Researcher: The target is FliZ, a flagella biosynthesis regulatory protein from Enterobacterales: MTASQQKRRPLSRYLKDFKHSQCDCSHCGKSLDRMSLVFRGKILDRETLAGMDQLIDDRVWQELEKELTALCRFCSDVYCHCKADYFDILEFKQYLFEQTEMSHSSIREYIVRLRRLDDMLRASDFPDEKFCGSEQQWDLIENMTDANQNNYRIALRKYDQYLSWQKTALC

The starting design is a 75-residue minibinder: SMSVEEIERMLEEALRRLERNPESTSPGLRLLLSAFLKKVQSGSLSESRVRRISKMITELVEDYEERVRRRRRRR

Predicted starting complex, target first:
């Protein structure tokens, strides 16, 4: 094995190579011919990537790589419309696909509802911490939502089941 | 609407804000913003492309700074 020198390459080259190396959607696991790269809820499409000719080395690339996700078209569309500060949307969506019998359209509905709840929490005095299912967090959310037609509550109950499952899966 | 020159100045200022807070700043976000800024400065992008990508970058920066501000409050 040749002792490699750290060469500087265009950022666009690293992104292209990474995208082509992805075989499966990081979220749903499907093997698809085309993947989108997603950075913090934004798709890095062809037009975005065209402006990225800055020379970097492997060390700098690894820092960006940590924040990239390769998603199929379906998951990338949902992810980019459902960014959230209080909920782990991609992990929750993966749970719904793998551990339930829900259709893709039903899963999308839960994700949209949860994103709308996240928007409402961001506009409020809700504490600056991720939702963990505590009694205090539940009480605050129930006081903020209309109890008669509470589709947020249905999605939030499903998310709470995800949290319970996650604790069991992680030991 | 902002001119390309105004967008360039806004992005430069955003990059400076991110660089002043290195412990709380996403290295990937700084890299992407820096790469895009260099491309805008080169003049190689159409005005419509600059505006579209600038909107995306601005949203990323604002979301990141909001999350950092919330974490400092620890509520």
């Amino acid at each position: 094995m040749t002792a490699s020198q750290q060469k500087r390459r265009p950022l666009s080259r690293y992104l292209k190579d990474f995208k082509h190396s992805q075989c499966d959607c990081s979220h749903c696991g499907k093997s698809l011919d085309r993947m989108s790269l997603v950075f913090r809820g934004k798709i890095l499409d062809r037009e975005t990537l065209a402006g990225m000719d800055q020379l970097i080395d492997d060390r700098v690339w690894q820092e960006l790589e940590k924040e990239l996700t390769a998603l199929c078209r379906f998951c990338s569309d949902v992810y980019c419309h459902c960014k959230a500060d209080y909920f782990d949307i991609l992990e929750f969506k993966q749970y719904l696909f793998e551990q339930t019998e829900m259709s893709h359209s039903s899963i999308r509905e839960y994700i949209v509802r949860l994103r709308r709840l996240d928007d409402m929490l961001r506009a409020s005095d809700f504490p600056d911490e991720k939702f963990c299912g505590s009694e205090q967090q539940w009480d605050l959310i129930e006081n903020m939502t209309d109890a008669n037609q509470n589709n947020y509550r249905i999605a939030l109950r499903k998310y709470d089941q995800y949290l319970s499952w996650q604790k069991t899966a992680l030991c | 609407s902002m001119s390309v020159e105004e967008i360039e100045r806004m992005l430069e200022e955003a990059l400076r804000r991110l660089e002043r807070n290195p412990e709380s700043t996403s290295p990937g976000l700084r890299l992407l913003l820096s790469a895009f800024l260099k491309k805008v400065q080169s003049g190689s992008l159409s005005e419509s492309r600059v505006r579209r990508i600038s909107k995306m970058i601005t949203e990323l920066v604002e979301d990141y700074e909001e999350r950092v501000r919330r974490r400092r409050r620890r509520r």

Where do they meet?

Modeller: Mainly along the binder's second and third helices. The second covers a hydrophobic patch including target Leu11, Phe39, Met52, Ile56 and Leu64. The third meets charged target residues such as Arg40, Lys42 and Glu47. Every structure and binding outcome here is computed, not measured.

Researcher: Binder Ser26, in a loop, hydrogen-bonds to target Glu67. Would S26R compromise the binder's hold?

Modeller: Yes, it likely would. Arginine gets no reliable placement. Despite its complementary charge, it may be too long to replace serine's close-range bond.

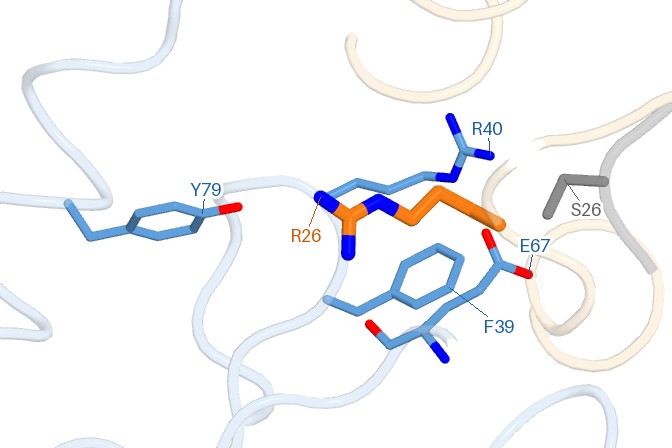
S26R overlaid on the earlier pose near target Phe39, Arg40 and Glu67, with the old side chain gray, the new one orange and target residues blue. Only one of the repeated predictions is pictured each time, with dashes for its possible hydrogen bonds; some don't hold up in repeat predictions, and the text doesn't count them.

Researcher: S26Q+K38N changes that serine and binder Lys38, which grazes target Gln54 from the second helix. How well does this variant bind?

Modeller: Probably about as well as before, so the starting design stays. Gln26 only brushes target Arg40 and Glu67, and Asn38 has no steady partner. Neither original contact seems essential.

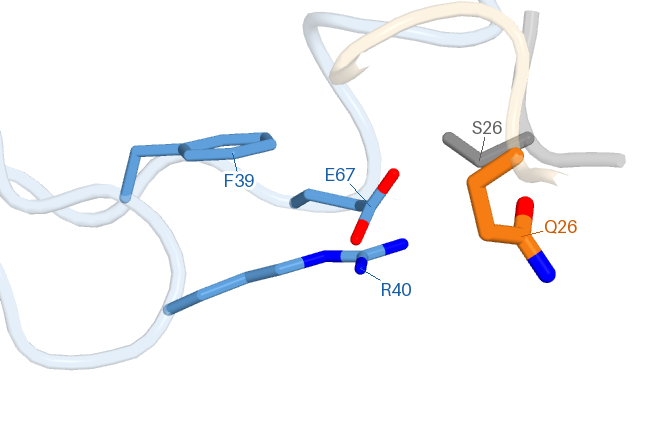
S26Q beside target Phe39, Arg40 and Glu67.

Researcher: Binder Arg52, in the third helix, forms a salt bridge with target Glu47. Should R52K be avoided?

Modeller: No, it boosts predicted binding and becomes the current lead. Lys52 merely grazes target Asp45, but binder Lys39 gains hydrogen bonds to the backbone of target Thr48 and Ala50. The benefit may therefore be indirect.

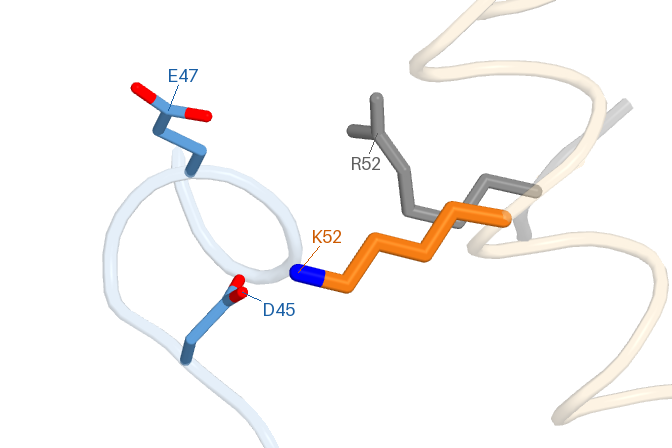
R52K beside target Asp45 and Glu47.

Researcher: That Lys39, in the second helix, now bonds to the target backbone at Glu47, Thr48 and Ala50. Would binding be better or worse after K39R?

Modeller: Worse, by the prediction. Arginine rests against target Gly51 and Met52 but keeps only the Ala50 bond. Binder Arg49 also loses its salt bridge to target Asp45. These losses apparently outweigh new contacts from binder Lys52 and Met56.

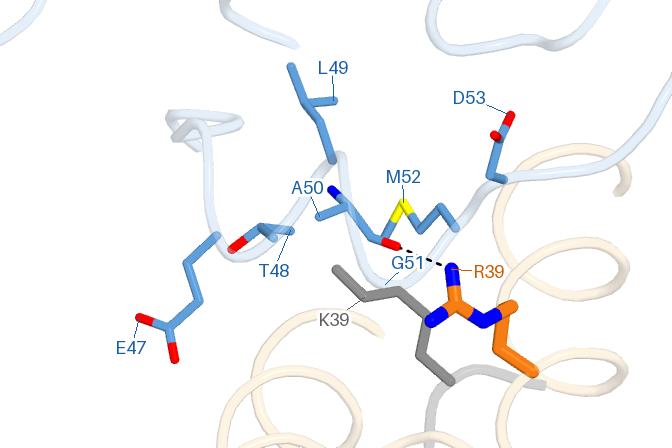
K39R beside target Glu47, Thr48, Ala50, Gly51 and Met52.

Researcher: In the same helix, binder Leu32 nestles against target Phe39, Met52 and Leu64, while Ser34 skims target Gln54. Does L32V+S34H leave binding intact?

Modeller: No, predicted binding is badly impaired, with no dependable pose. Valine may be too short to fill leucine's space, though the histidine could also contribute.

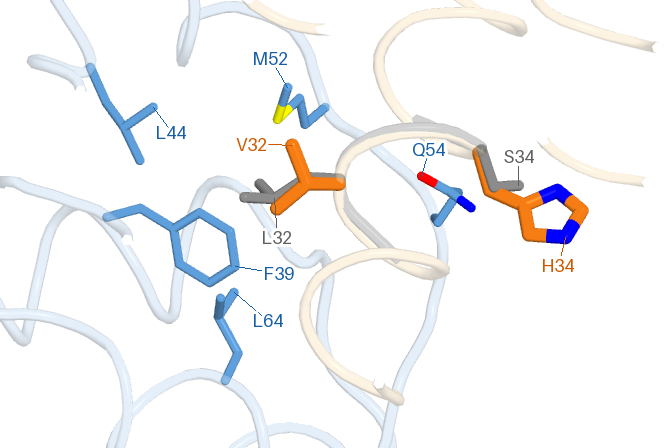
L32V+S34H overlaid on the earlier pose near target Phe39, Met52, Gln54 and Leu64.

Researcher: Binder Leu29, in the second helix, lies against target Phe39; binder Glu66, in the third, has no steady contact. Would L29D+E66K compromise the hold?

Modeller: Yes, likely severely, and the docking becomes uncertain. The plausible cause is a charged aspartate replacing a hydrophobic contact with the aromatic ring, although the two effects aren't separated.

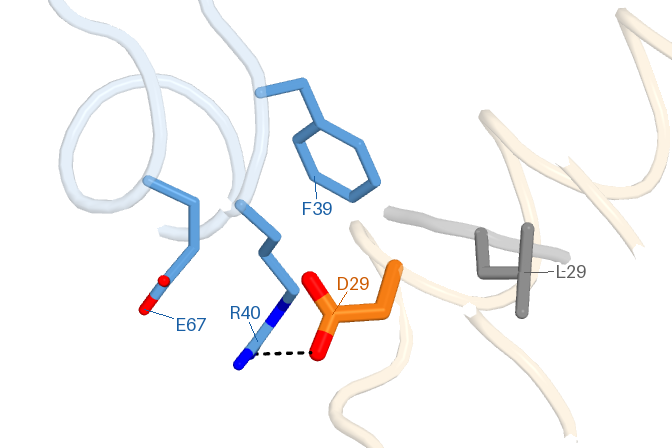
L29D beside target Phe39, Arg40 and Glu67.

Researcher: Binder Ala35, in the second helix, sits against target Met52. After A35V, how well does it bind?

Modeller: Probably far less well. No convincing complex emerges, which suggests the space is too tight for a branched side chain. Valine also favors helices less than alanine does.

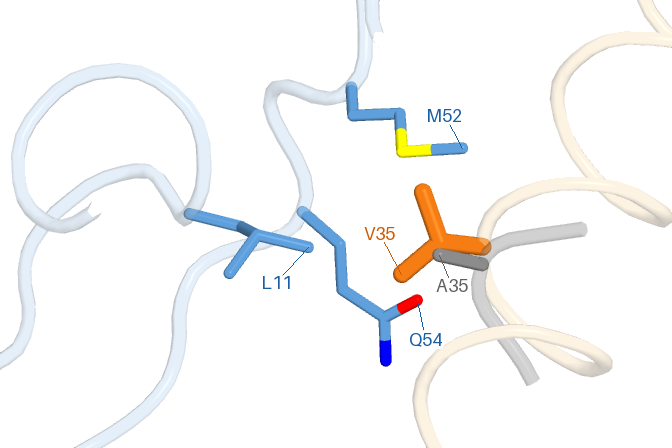
A35V beside target Leu11, Met52 and Gln54.

Researcher: Binder Gly28, early in that helix, lightly touches target Phe39, Leu64 and Glu67. Should G28N+K39S, which also replaces the backbone-bonding lysine, be avoided?

Modeller: Yes, predicted binding drops sharply and the pose is unresolved. Asparagine may crowd the patch, serine may fall short of the target backbone, or both.

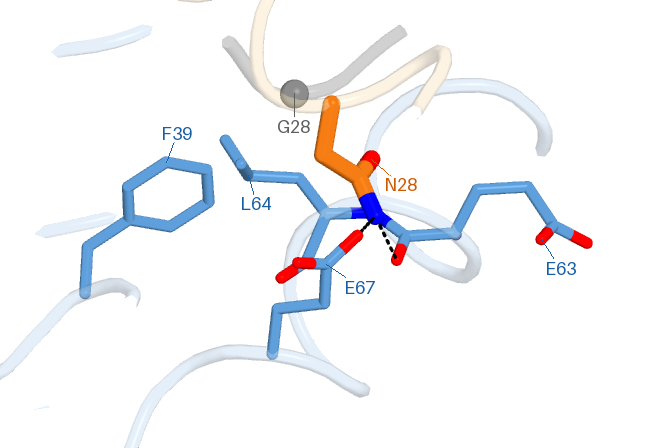
G28N beside target Phe39, Glu63, Leu64 and Glu67.

Researcher: K39W+R74H replaces that lysine and binder Arg74, which brushes target Asp128 from the third helix's end. Better or worse?

Modeller: Worse is the prediction, with no trustworthy placement. Tryptophan probably cannot reproduce lysine's backbone bonds, though losing the arginine may matter too.

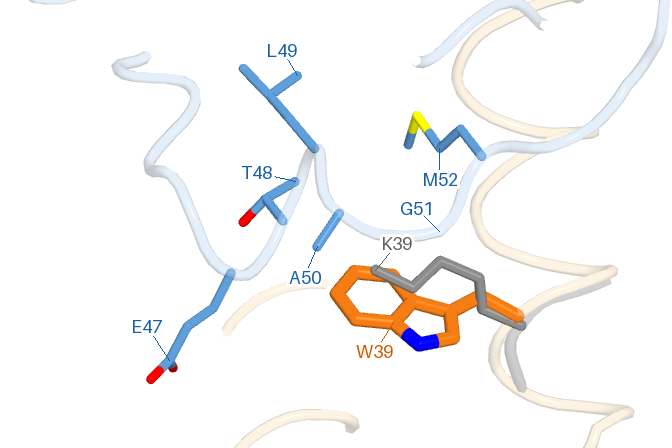
K39W overlaid on the earlier pose near target Glu47 through Met52.

Researcher: Binder Leu31, in the second helix, contacts target Leu11, Ile56 and Leu64. Binder Met56, in the third, leans on target Lys42 and Leu44. Does L31D+M56E leave binding intact?

Modeller: No, it impairs modelled binding and leaves the arrangement unclear. Both mutations put charges where hydrophobic side chains were packed, and either could be costly to bury.

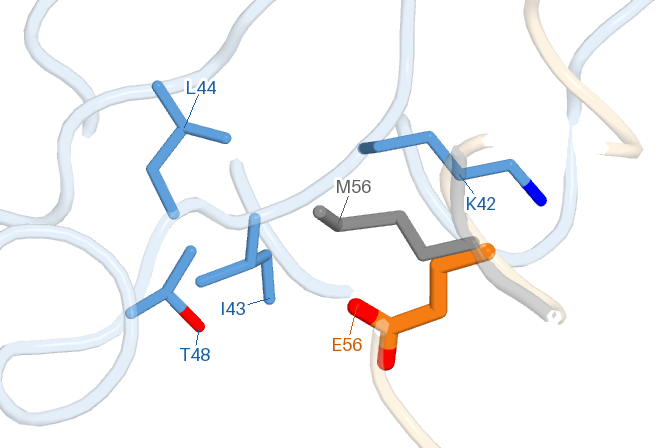
M56E overlaid on the earlier pose near target Lys42, Ile43, Leu44 and Thr48.

Researcher: Binder Arg71, late in the third helix, makes no lasting target contact. Would R71H compromise the hold?

Modeller: Unlikely; the hold probably stays the same. Histidine finds no partner either, presumably because the position lies outside the interface. The current lead still carries only R52K.

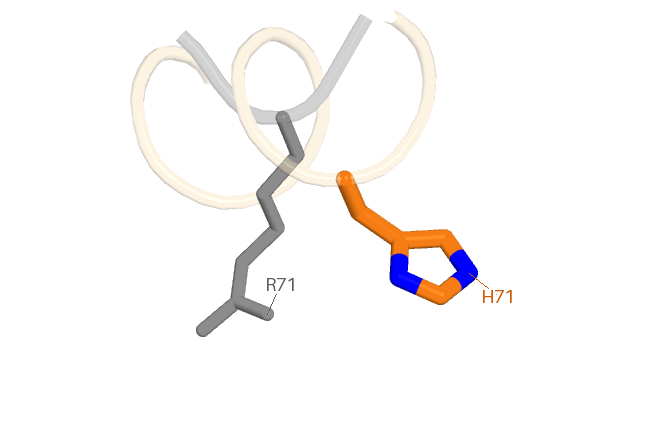
R71H, with no target residue close enough to be drawn.

Researcher: In that helix, binder Arg49 forms salt bridges with target Asp45 and Glu47, and Lys52 grazes that aspartate. After R49Y+K52E, how well does it bind?

Modeller: Probably much less well, and no pose is well supported. Removing positive charges and adding a negative one plausibly turns attraction to this acidic patch into repulsion.

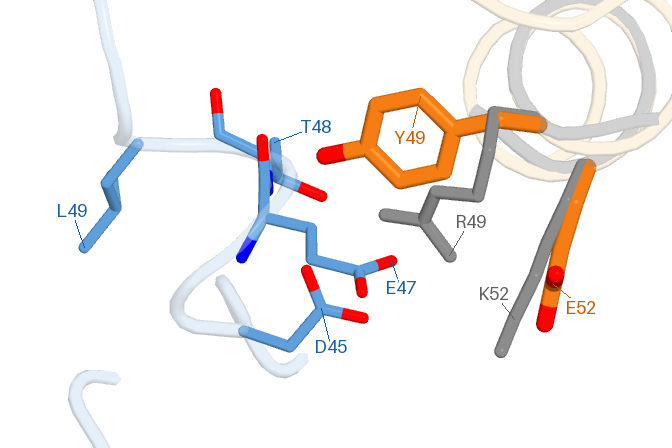
R49Y+K52E overlaid on the earlier pose near target Asp45 and Glu47.

Researcher: Back to binder Leu29, against target Phe39. Should L29P be avoided?

Modeller: Yes, expected binding falls steeply, without a settled pose. Proline may distort the helix and, like aspartate, fail to cover the ring as leucine does.

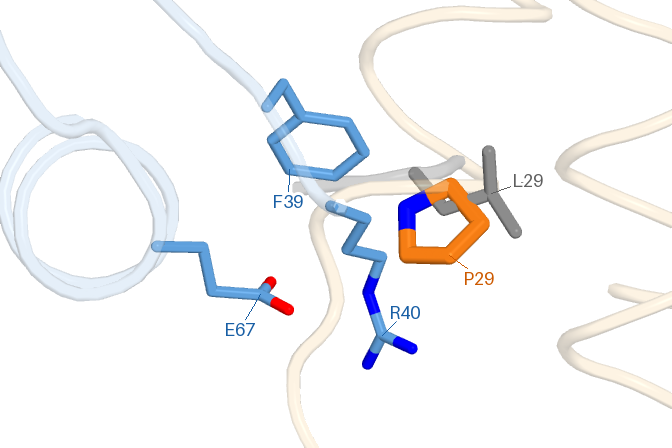
L29P overlaid on the earlier pose near target Phe39, Arg40 and Glu67.

Researcher: Binder Glu59, in the third helix, forms a salt bridge with target Lys42, while binder Ser34 skims target Gln54. Would binding be better or worse after S34M+E59F?

Modeller: Far worse, as modelled, and neither new residue can be placed reliably. Phenylalanine cannot keep the salt bridge, but a bulkier residue at binder position 34 may also hurt.

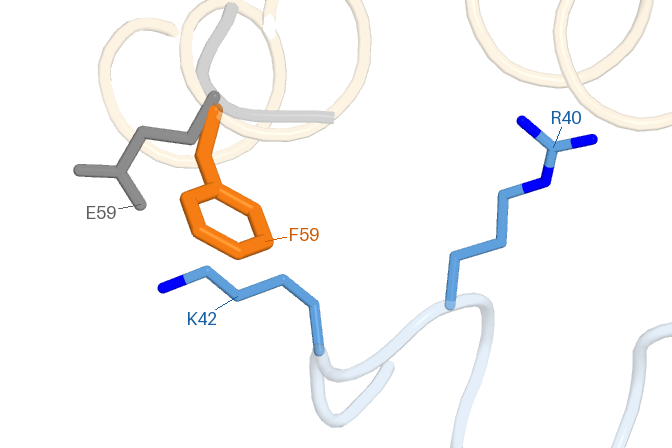
E59F beside target Arg40 and Lys42.

Researcher: Binder Gly28 lies near target Phe39, Leu64 and Glu67, and binder Met56 against target Lys42 and Leu44. Does G28K+M56V leave binding intact?

Modeller: No, computed binding suffers greatly and the pose is in doubt. Lysine may be too large for glycine's spot, and valine may lack methionine's reach.

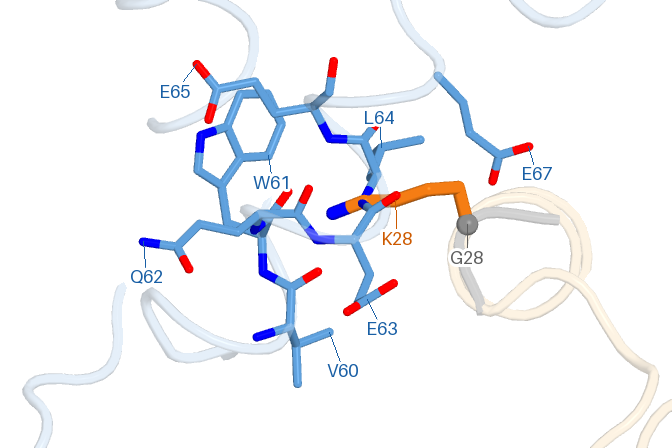
G28K overlaid on the earlier pose near target Val60, Glu63, Leu64 and Glu67.

Researcher: G28A+K39R changes that same glycine and the binder lysine bonded to the target backbone. Would it compromise the hold?

Modeller: Unlikely; the hold probably tightens, and this becomes the current lead. Ala28 fits against target Phe39, Leu64 and Glu67. Arg39 bonds to the backbone of target Glu47 and Thr48 and lies along Gly51 and Met52, while binder Ser26 gains a hydrogen bond to target Arg40. Since K39R alone fares worse, alanine appears to make the difference, perhaps by filling a small gap and steadying the helix.

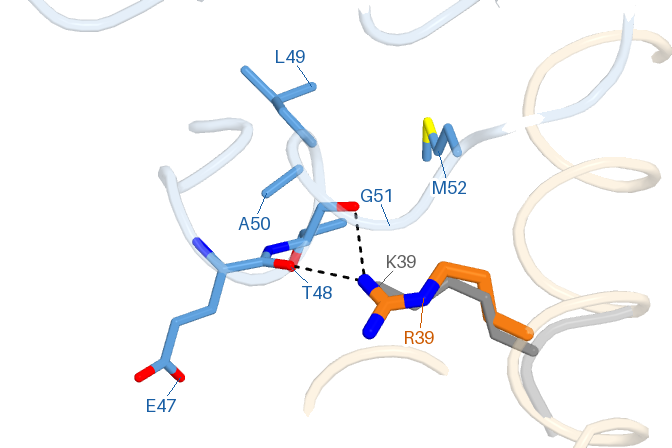
K39R beside target Glu47, Thr48, Gly51 and Met52.

Researcher: In the third helix, binder Tyr64 just reaches target Arg40, and binder Arg71 has no steady partner. After Y64E+R71E, how well does it bind?

Modeller: Probably far better, making it the current lead. Glu64 forms a salt bridge with target Arg40, while Glu71 stays unengaged. Binder Asp63 loses its bridge to target Lys83, and binder Arg70 those to target Asp85 and Asp128. The new charge pair is the likeliest explanation, but no variant isolates it, and Glu71 could help by offsetting the arginine-rich tail's charge.

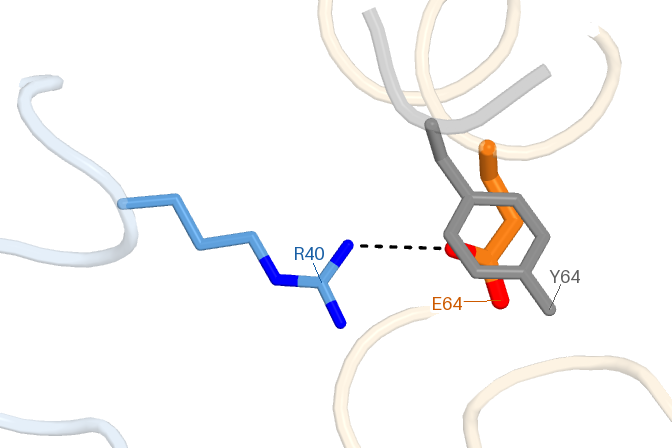
Y64E beside target Arg40.

Researcher: Binder Leu32 now rests on target Phe39 and Leu64. Should L32M be avoided?

Modeller: Yes, predicted binding drops heavily. Methionine touches both, plus target Met52, but the pose shifts. Despite some new contacts elsewhere, binder Leu31 leaves target Leu11 and Ile56, and binder Arg39 loses its bond to target Glu47. Leucine's shape seems to matter as well as its hydrophobicity.

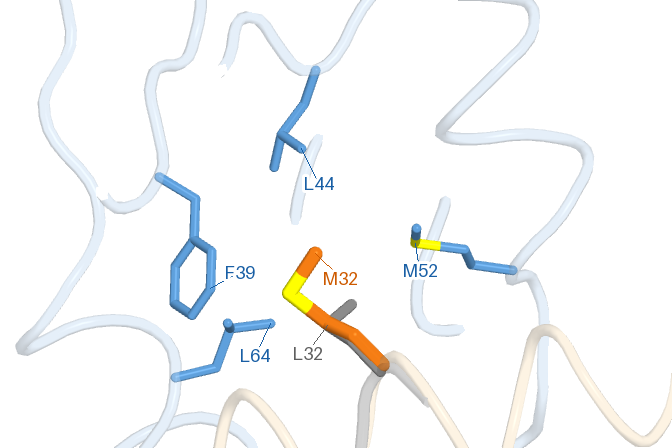
L32M near target Phe39, Leu44, Met52 and Leu64, with the old binder overlaid on the new pose.

Researcher: Which design is best overall?

Modeller: The one carrying G28A+K39R+R52K+Y64E+R71E, predicted to bind far better than the start, with a confidently modelled interface: SMSVEEIERMLEEALRRLERNPESTSPALRLLLSAFLKRVQSGSLSESRVRKISKMITELVEDEEERVRRERRRR

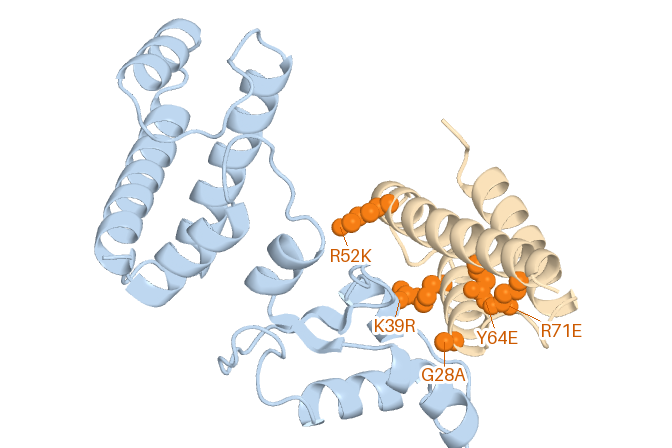
The whole final complex, with the target pale blue, the binder pale orange and side chains that differ from the start as orange spheres.

Researcher: What does this target want from a binder?

Modeller: The predictions favor a closely fitted hydrophobic center. Binder Leu29, Leu31 and Leu32 cover the patch around target Phe39 and Leu64, with small alanines at binder positions 28 and 35. Binder Met56 and Leu60 extend the packing around target Lys42.

Around that center, they favor complementary charges: binder Glu59 and Glu64 facing target Lys42 and Arg40, and binder Arg49 facing target Asp45. Binder position 39 suits a long, positive donor that reaches the target backbone, either lysine or, alongside Ala28, arginine.

They disfavor reshaping binder Leu32, branching at 35, proline at 29 and arginine at 26. Less directly, the paired mutations argue against going larger than alanine at 28, putting charges into the hydrophobic contacts, or placing an acid opposite target Asp45 and Glu47.